Designing a minibinder against a Methylotenera META domain-containing protein

An arginine, with a long stem and a positively charged tip, sits just beyond an exposed strand of the target, a META domain-containing protein from Methylotenera. A 66-residue minibinder pairs its first strand with that edge and reaches across to a neighbouring helix. All structures and outcomes here are inferred by computation, and none has been measured.

Target sequence: MLTPKTTYLAMLPFLILCACAKPNTAAPVAMQNTLSLTQLTNKTWQVEDINQRGIIDNAHVTLMFGDDNRISGKSGCNNYSGSYTLTGNKLAVIPPMISTRMMCPPALMQLENEYIAILSTAEKVELSAMGALIMTSQNGKTITFMTNDAVKAEVEK

Starting binder sequence: DDNDDFIIIIYYGIDGIVIIKGKTLEEVLEKFKELQKFYEPTSPPFIFEKDGKYYLVYRFKIKENQ

Computed backbone of the complex, before any changes:
């Protein structure tokens, strides 16, 4: 029973059976209950989508996870910082979050409010097979992030 | 200490505190008016002067989408 090679090997055919040639052929590894902090840290996560509506052009909304329980980034035209905890895939942003505010175009200020409202009420995060970070708030709203490296590589082509 | 005006937002979830610092009372009141479009006041503003600068502080709730 605790011989993972025997039981685990028996489960491998089941994994393959489940994942035949689909875009989500990633094994049941995507079913793990935990995200490692190292998967999130040392990266700049750029917002690509809020609640399946995209974001306005030239907006730079970012999130960085520190290994010191700090988050930071740009929320539009301003910087923000706060604290977080991650337990498995359960993300909590711990009050307070602090932002400096410069007056900027109304569309960017509106984007910032939408982003902060979702981030402040975050409930969980997941990594997709394509490397996107998907954050879900308590009321089911989402933010999709990509890493700077992935964005940079796409531009450099 | 010149040109160190600011607006600071402290978020406790979707609620929080707005702090405005400016050179004149008129300036902080103007910013309060503009920010109400995005940060719905849930308390009267508290205004005070310190070291020749004006401060306006109020509690807010993030306005819903739209």
């Amino acid at each position: 029973m605790l011989t993972p090679k025997t039981t685990y090997l028996a489960m491998l055919p089941f994994l393959i059976l489940c994942a035949c040639a689909k875009p989500n052929t990633a094994a049941p590894v995507a079913m793990q209950n935990t995200l490692s902090l190292t998967q999130l840290t040392n990266k700049t996560w750029q917002v690509e989508d809020i609640n399946q509506r995209g974001i306005i052009d030239n907006a730079h909304v970012t999130l960085m996870f520190g290994d010191d329980n700090r988050i930071s980034g740009k929320s539009g035209c301003n910087n923000y910082s706060g604290s977080y905890t991650l337990t498995g895939n359960k993300l909590a942003v711990i009050p307070p979050m602090i932002s400096t505010r410069m007056m900027c175009p109304p569309a960017l200020m509106q984007l910032e409010n939408e982003y902060i409202a979702i981030l402040s009420t975050a409930e969980k995060v997941e990594l997709s097979a394509m490397g996107a970070l998907i954050m879900t708030s308590q009321n089911g709203k989402t933010i999709t992030f990509m890493t700077n490296d992935a964005v940079k590589a796409e531009v450099e082509k | 200490d010149d040109n160190d005006d600011f607006i600071i937002i402290i978020y406790y979830g979707i609620d929080g505190i707005v702090i405005i610092k400016g050179k004149t009372l008129e300036e902080v009141l103007e910013k309060f008016k503009e920010l109400q479009k995005f940060y719905e006041p849930t308390s009267p503003p508290f205004i005070f002067e310190k070291d020749g600068k004006y401060y306006l502080v109020y509690r807010f709730k993030i306005k819903e989408n739209q």

Each mutant is made from, and compared with, the working design, meaning the best binder so far. Edited residues always belong to the binder.

1. What follows from leucine in place of Phe38, a helix residue that rests against target Pro106, Met109 and Gln110 and makes a backbone hydrogen bond to Asn113? Prediction: The mutant underperforms in silico and has no reliable placement on the target. Leucine is hydrophobic too, but probably covers this patch less well than a broad ring.

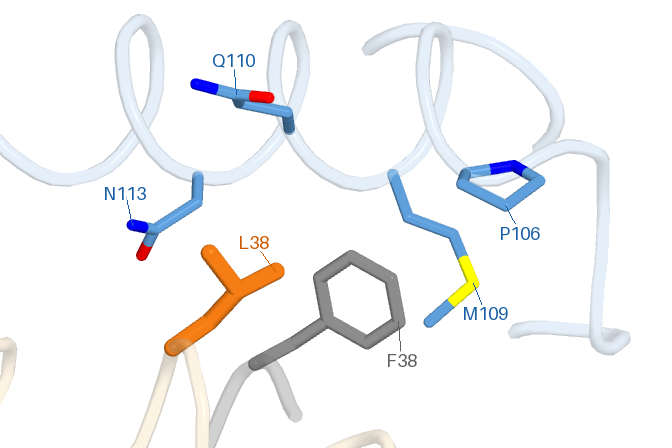
Leucine in place of Phe38 near target Pro106, Met109, Gln110 and Asn113, with the old side chain gray, the new one orange and target residues blue. The close-ups each come from a single predicted structure, whose polar contacts are dashed; the description keeps to bonds found in a majority of the models.

2. Tyr11, in the first strand, pairs its backbone with target Met97 and touches Met97 and Ile116. How does phenylalanine in its place fare? Prediction: It comes out behind, with an uncertain binding mode. Only a hydroxyl is removed, and the starting contacts do not explain why that matters.

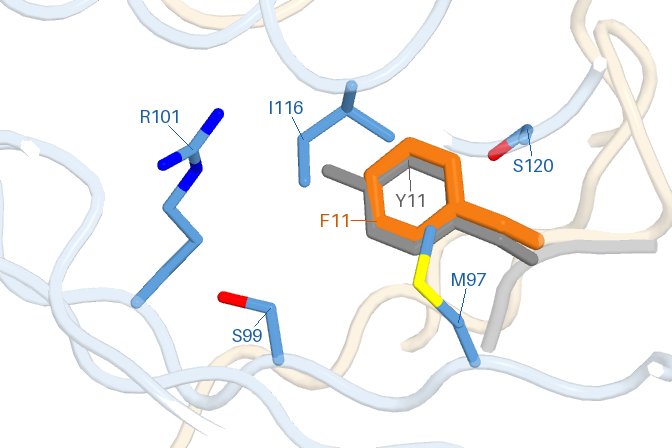
Phenylalanine in place of Tyr11, near target Met97, Arg101 and Ile116.

3. What about glutamine in place of Asn65, a loop residue that only grazes target Arg53 and Glu114? Prediction: The two designs come out about level, so asparagine stays. The longer amide reaches target Gln110, apparently to little effect.

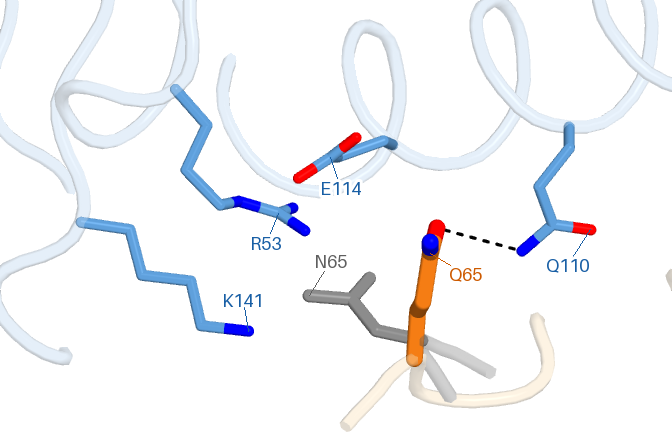
Glutamine in place of Asn65, with target Arg53, Gln110 and Glu114.

4. Ile10 lies in the first strand against target Pro96 and Ile98. What does leucine in its place do? Prediction: This mutant outperforms in silico and becomes the working design. Leucine keeps only the Ile98 contact. Its different branching may fit that hydrophobic neighbour more comfortably, though the contacts alone do not explain the gain.

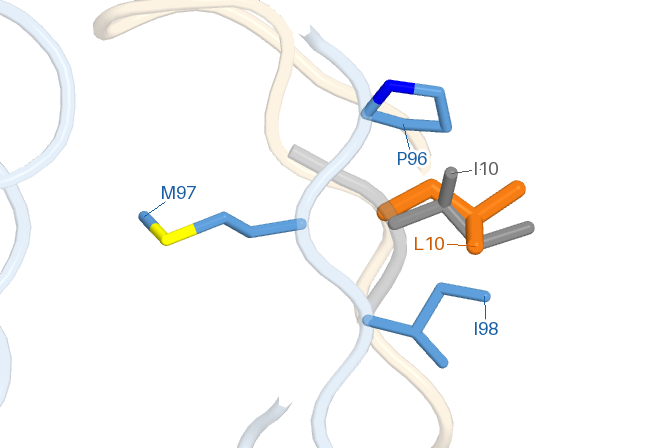
Leucine in place of Ile10, beside target Pro96, Met97 and Ile98.

5. How does the binder respond to leucine in place of Ile8, which lightly brushes target Ile98, Ser99 and Thr100 from the same strand? Prediction: Its standing is essentially unchanged, and the edit is dropped. Leucine settles against Ile98, suggesting that either aliphatic shape serves here.

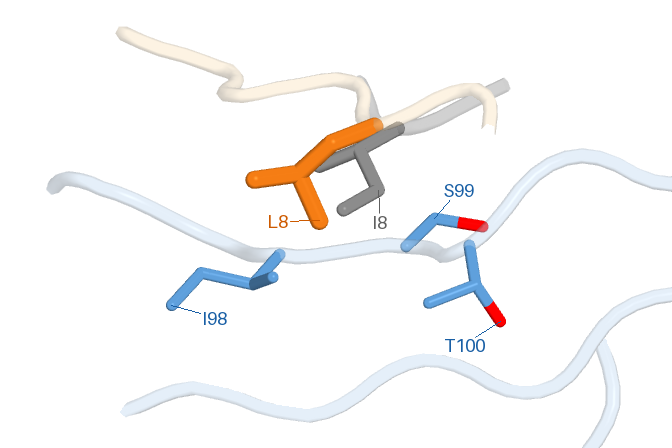
Leucine in place of Ile8, beside target Ile98, Ser99 and Thr100.

6. Ile9 pairs its backbone with target Ser99 and leans on Arg101, while the binder's Phe38 meets target Pro106, Met109 and Asn113. What happens with asparagine in place of each? Prediction: The mutant comes out far behind, and no dependable complex emerges. Small polar amides probably replace hydrophobic packing poorly, although the two effects cannot be separated.

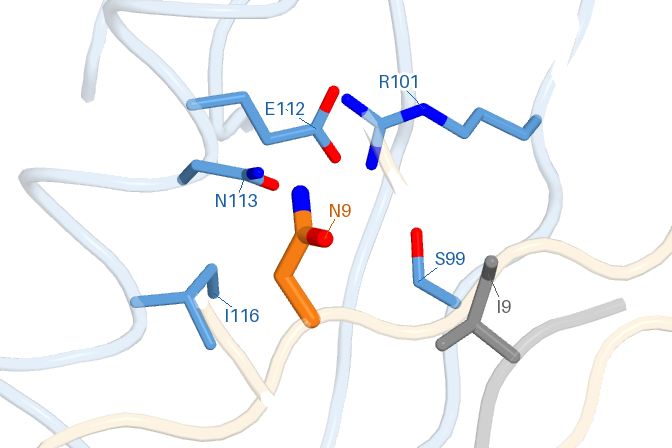
Asparagine in place of Ile9, overlaid on the earlier design's pose near target Ser99, Arg101 and Ile116.

7. In the present working design, Tyr11 also hydrogen-bonds to target Arg101, besides meeting Met97 and Ile116. What does phenylalanine in place of Tyr11 do in this setting? Prediction: It underperforms in silico. Backbone pairing and packing survive, but the Arg101 bond goes. That loss may contribute, yet cannot be the whole reason, since mutant 2 falls behind without having this bond to lose.

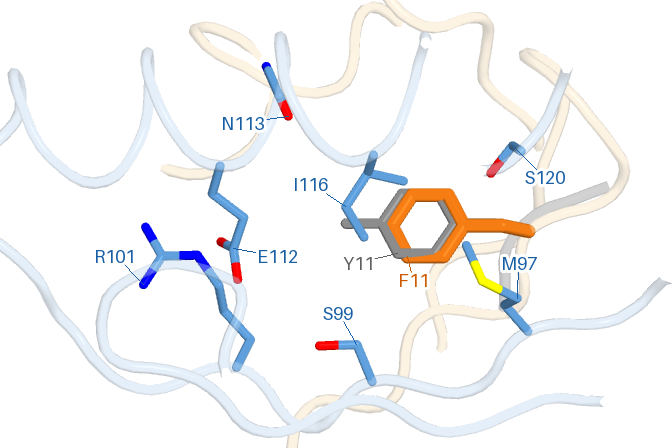
Phenylalanine in place of Tyr11, among target Met97, Ser99, Arg101 and Ile116.

8. Tyr12 ends the first strand against target Pro95 and Pro96, and the binder's loop residue Ile14 touches target Ala117. What comes of phenylalanine in place of Tyr12 with glutamine in place of Ile14? Prediction: The pair comes out behind, with no trustworthy docking. A polar amide may suit alanine's methyl group poorly, but either edit could be responsible.

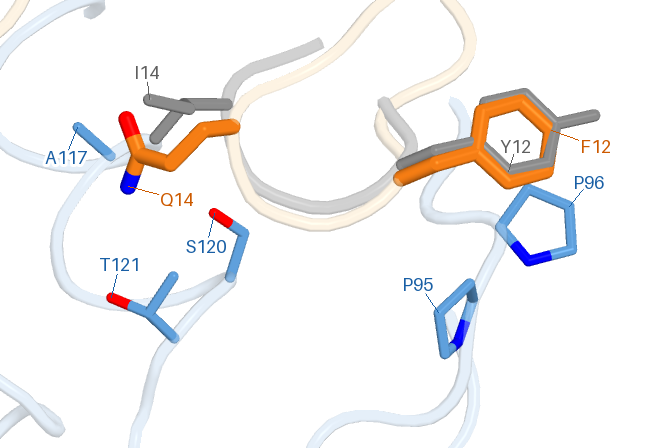
Phenylalanine in place of Tyr12 and glutamine in place of Ile14, with target Pro95, Pro96 and Ala117.

9. Ile62, in the fifth strand, rests on Asn113 and Ala117 of the target helix. What if leucine in its place accompanies histidine in place of Tyr12, over the two target prolines? Prediction: The mutant underperforms badly in silico, leaving its position unresolved. A smaller, more polar ring and altered branching may disturb two patches at once.

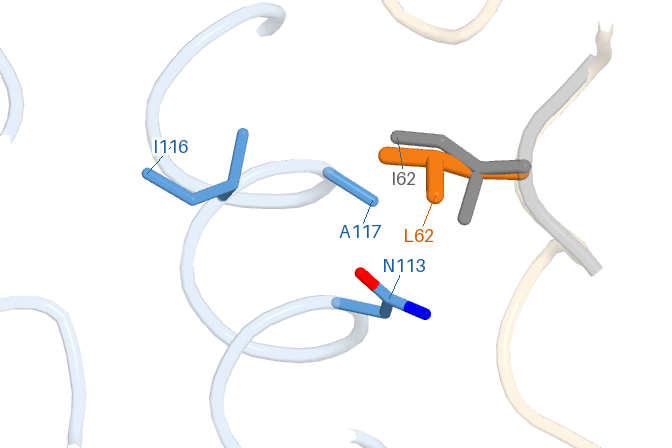
Leucine in place of Ile62, facing target Asn113, Ile116 and Ala117.

10. How does tyrosine in place of Ile62 fare at that same contact with target Asn113 and Ala117? Prediction: It comes out behind and cannot be placed with confidence. The ring may be too bulky so close to the helix.

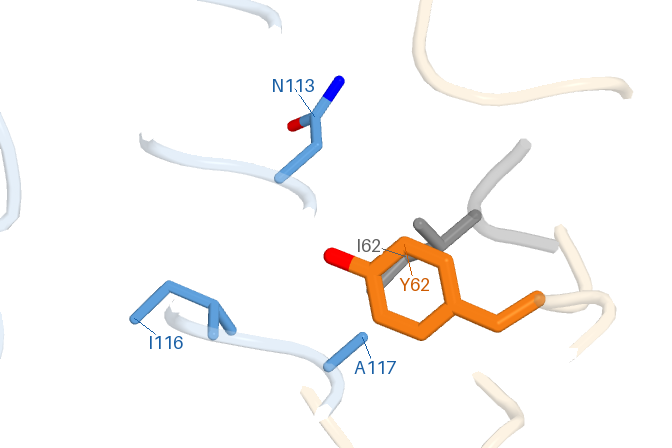
Tyrosine in place of Ile62, facing target Asn113, Ile116 and Ala117.

11. Val18, in the second strand, has no lasting contact with the target. What is the effect of alanine in its place? Prediction: The mutant comes out far ahead and is carried forward. Alanine makes no lasting contact either, but elsewhere binder Tyr11 gains packing with target Ser99, binder Leu35 meets target Met103, and binder Lys63 forms a backbone hydrogen bond to target Asn113. The smaller side chain may let the binder's fold settle more closely onto the site.

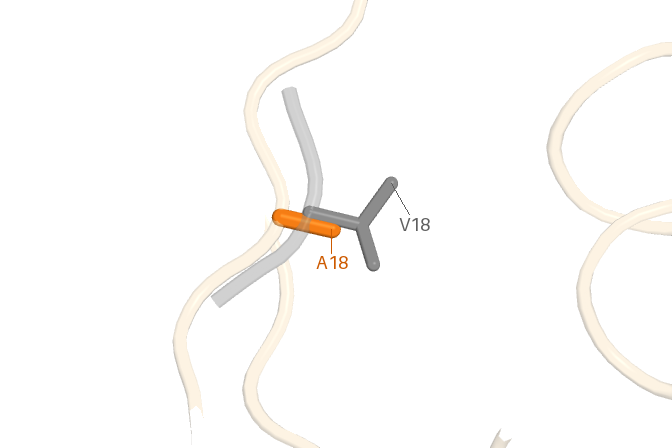
Alanine in place of Val18, with no target residue near enough to draw.

12. Ile7 lies against target Arg101 and pairs backbones with it, while the binder's loop residue Gly13 makes a backbone hydrogen bond to target Ser120. What results from tyrosine in place of Ile7 and asparagine in place of Gly13? Prediction: This mutant falls far behind, without a credible bound arrangement. Added bulk at either end of the paired stretch could be the cause, as could losing glycine's flexibility.

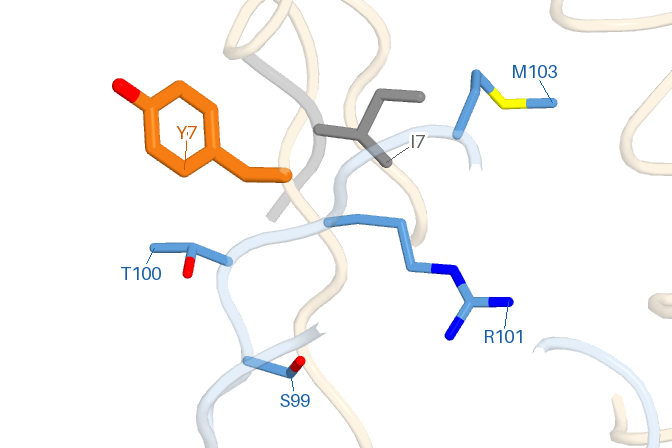
Tyrosine in place of Ile7, near target Thr100, Arg101 and Met103.

13. What about phenylalanine in place of Tyr12, over target Pro95 and Pro96, plus lysine in place of Glu34, a helix residue touching target Met103? Prediction: The result is roughly a tie, and neither edit is kept. Both positions retain their contacts, suggesting that the ring and the side-chain stem matter more than the hydroxyl or the charge. This also casts suspicion on the Ile14 edit in mutant 8, though the backgrounds differ.

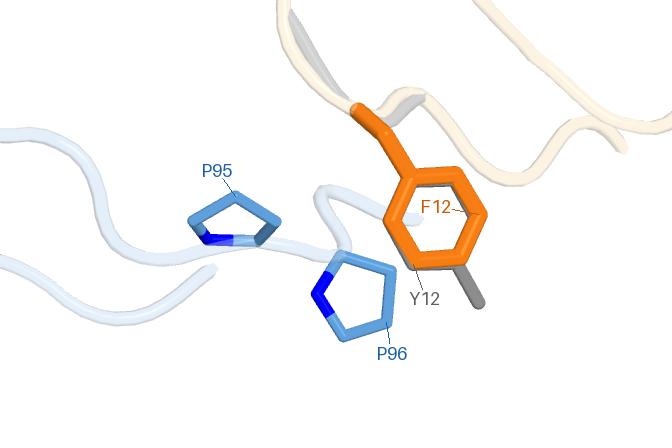
Phenylalanine in place of Tyr12, beside target Pro95 and Pro96.

14. Tyr11 now touches target Met97, Ser99 and Ile116. What does threonine in its place do? Prediction: It underperforms in silico. Threonine keeps the backbone pairing and still meets Met97 and Ile116, but misses Ser99, and binder Ile14 leaves target Ala117. Taken with the phenylalanine mutants, this suggests that the position needs ring and hydroxyl together.

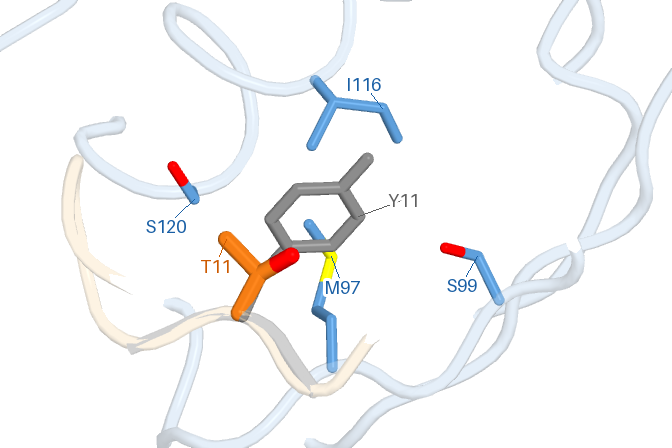
Threonine in place of Tyr11, with target Met97, Ser99 and Ile116.

15. What happens with glutamine in place of Ile62, which still rests on target Asn113 and Ala117? Prediction: The mutant comes out behind. Glutamine holds only Ala117. Binder Ile14 loses target Ala117, binder Phe38 loses its bond to target Asn113, and binder Glu64 loses a salt bridge with target Lys141. Since tyrosine also trails here, a compact hydrophobic side chain probably seats this region best.

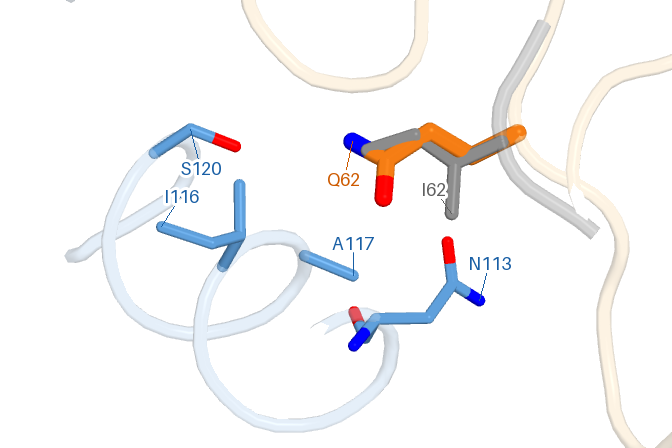
Glutamine in place of Ile62, facing target Asn113, Ile116 and Ala117.

16. Tyr39, in the third strand, touches and hydrogen-bonds to target Arg101, whereas the binder's Lys53, in the fifth, has no persistent target contact. How do glutamate in place of Tyr39 and phenylalanine in place of Lys53 fare together? Prediction: They outperform in silico, and both join the working design. Glu39 forms a salt bridge with the arginine, while Phe53 stays off the interface. Binder Leu35, Phe38 and Ile62 gain packing with target Arg101, Pro106 and Ile116 respectively, though binder Lys63 loses its bond to target Asn113. Charge pairing is a plausible reason, but an indirect contribution from Phe53 cannot be excluded.

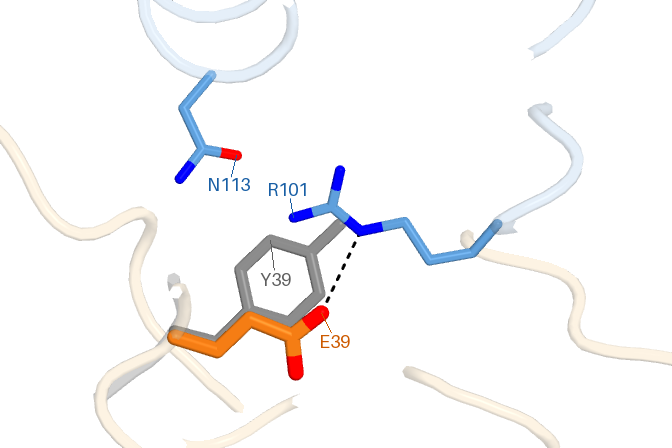
Glutamate in place of Tyr39, near target Arg101 and Asn113.

17. Ile7 still pairs with and leans on target Arg101. What does tyrosine in place of Ile7 do alone? Prediction: It comes out far behind. Both arginine contacts remain, but binder Ile8 parts from target Thr100 and binder Ile62 from target Ala117. The large ring may shift the binder across the site, which could also account for much of the loss in mutant 12.

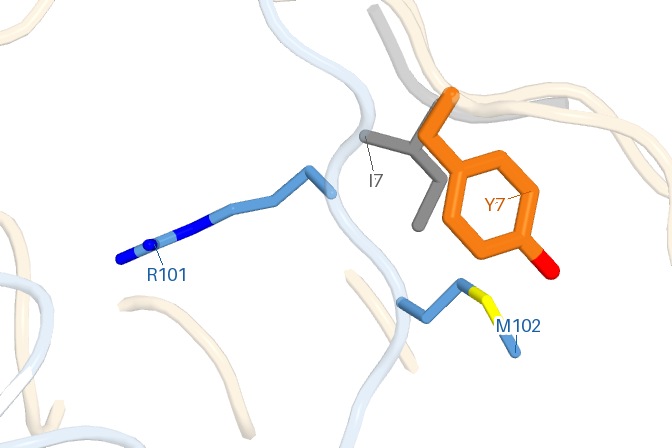
Tyrosine in place of Ile7, beside target Arg101 and Met102.

18. Phe38 now covers target Met103, Pro106 and Met109, with its backbone hydrogen bond to Asn113. What follows from glutamate in its place? Prediction: The mutant underperforms in silico. The hydrogen bond and the Met109 contact persist, while Met103 and Pro106 are lost. As with leucine, the side chain seems too small for the patch, and its charge probably suits these nonpolar neighbours poorly.

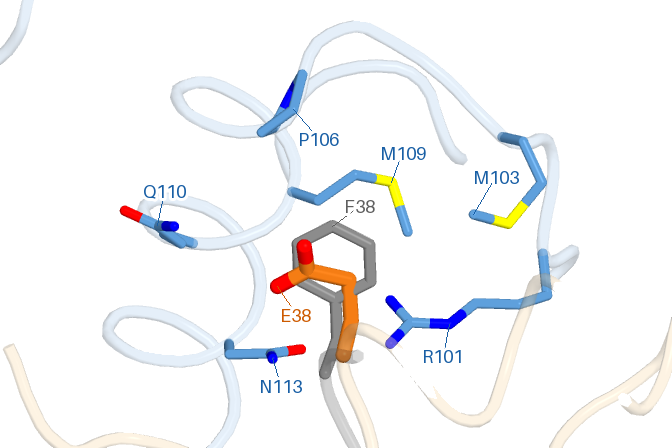
Glutamate in place of Phe38, among target Met103, Pro106, Met109 and Asn113.

The best design overall is mutant 16, which comes out far ahead of the start in the prediction and has a confidently modelled interface. It carries leucine in place of Ile10, alanine in place of Val18, glutamate in place of Tyr39 and phenylalanine in place of Lys53.

Final binder sequence: DDNDDFIIILYYGIDGIAIIKGKTLEEVLEKFKELQKFEEPTSPPFIFEKDGFYYLVYRFKIKENQ

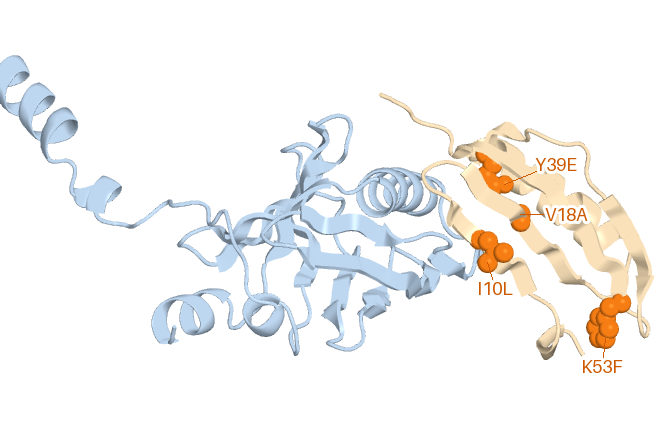
The final complex, with the target pale blue, the binder pale orange and side chains that differ from the start as orange spheres.

The predictions favor a binder whose strand pairs with target Arg101, Ser99 and Met97 through positions 7, 9 and 11. Along that strand, they favor isoleucine at 7, probably a hydrophobic residue at 9, leucine at 10, tyrosine at 11, and tyrosine or phenylalanine at 12 over the target's prolines. Against the target helix, they favor phenylalanine at binder position 38 and compact hydrophobic side chains at 62 and probably 14. Away from the interface they prefer alanine at 18, and they support glutamate at 39 facing the target's arginine, at least together with phenylalanine at 53.

The edits to avoid, by the same predictions, are a bulky ring at binder position 7 or 62, a polar amide at 62, loss of either the ring or the hydroxyl at 11, and a smaller or charged side chain at 38.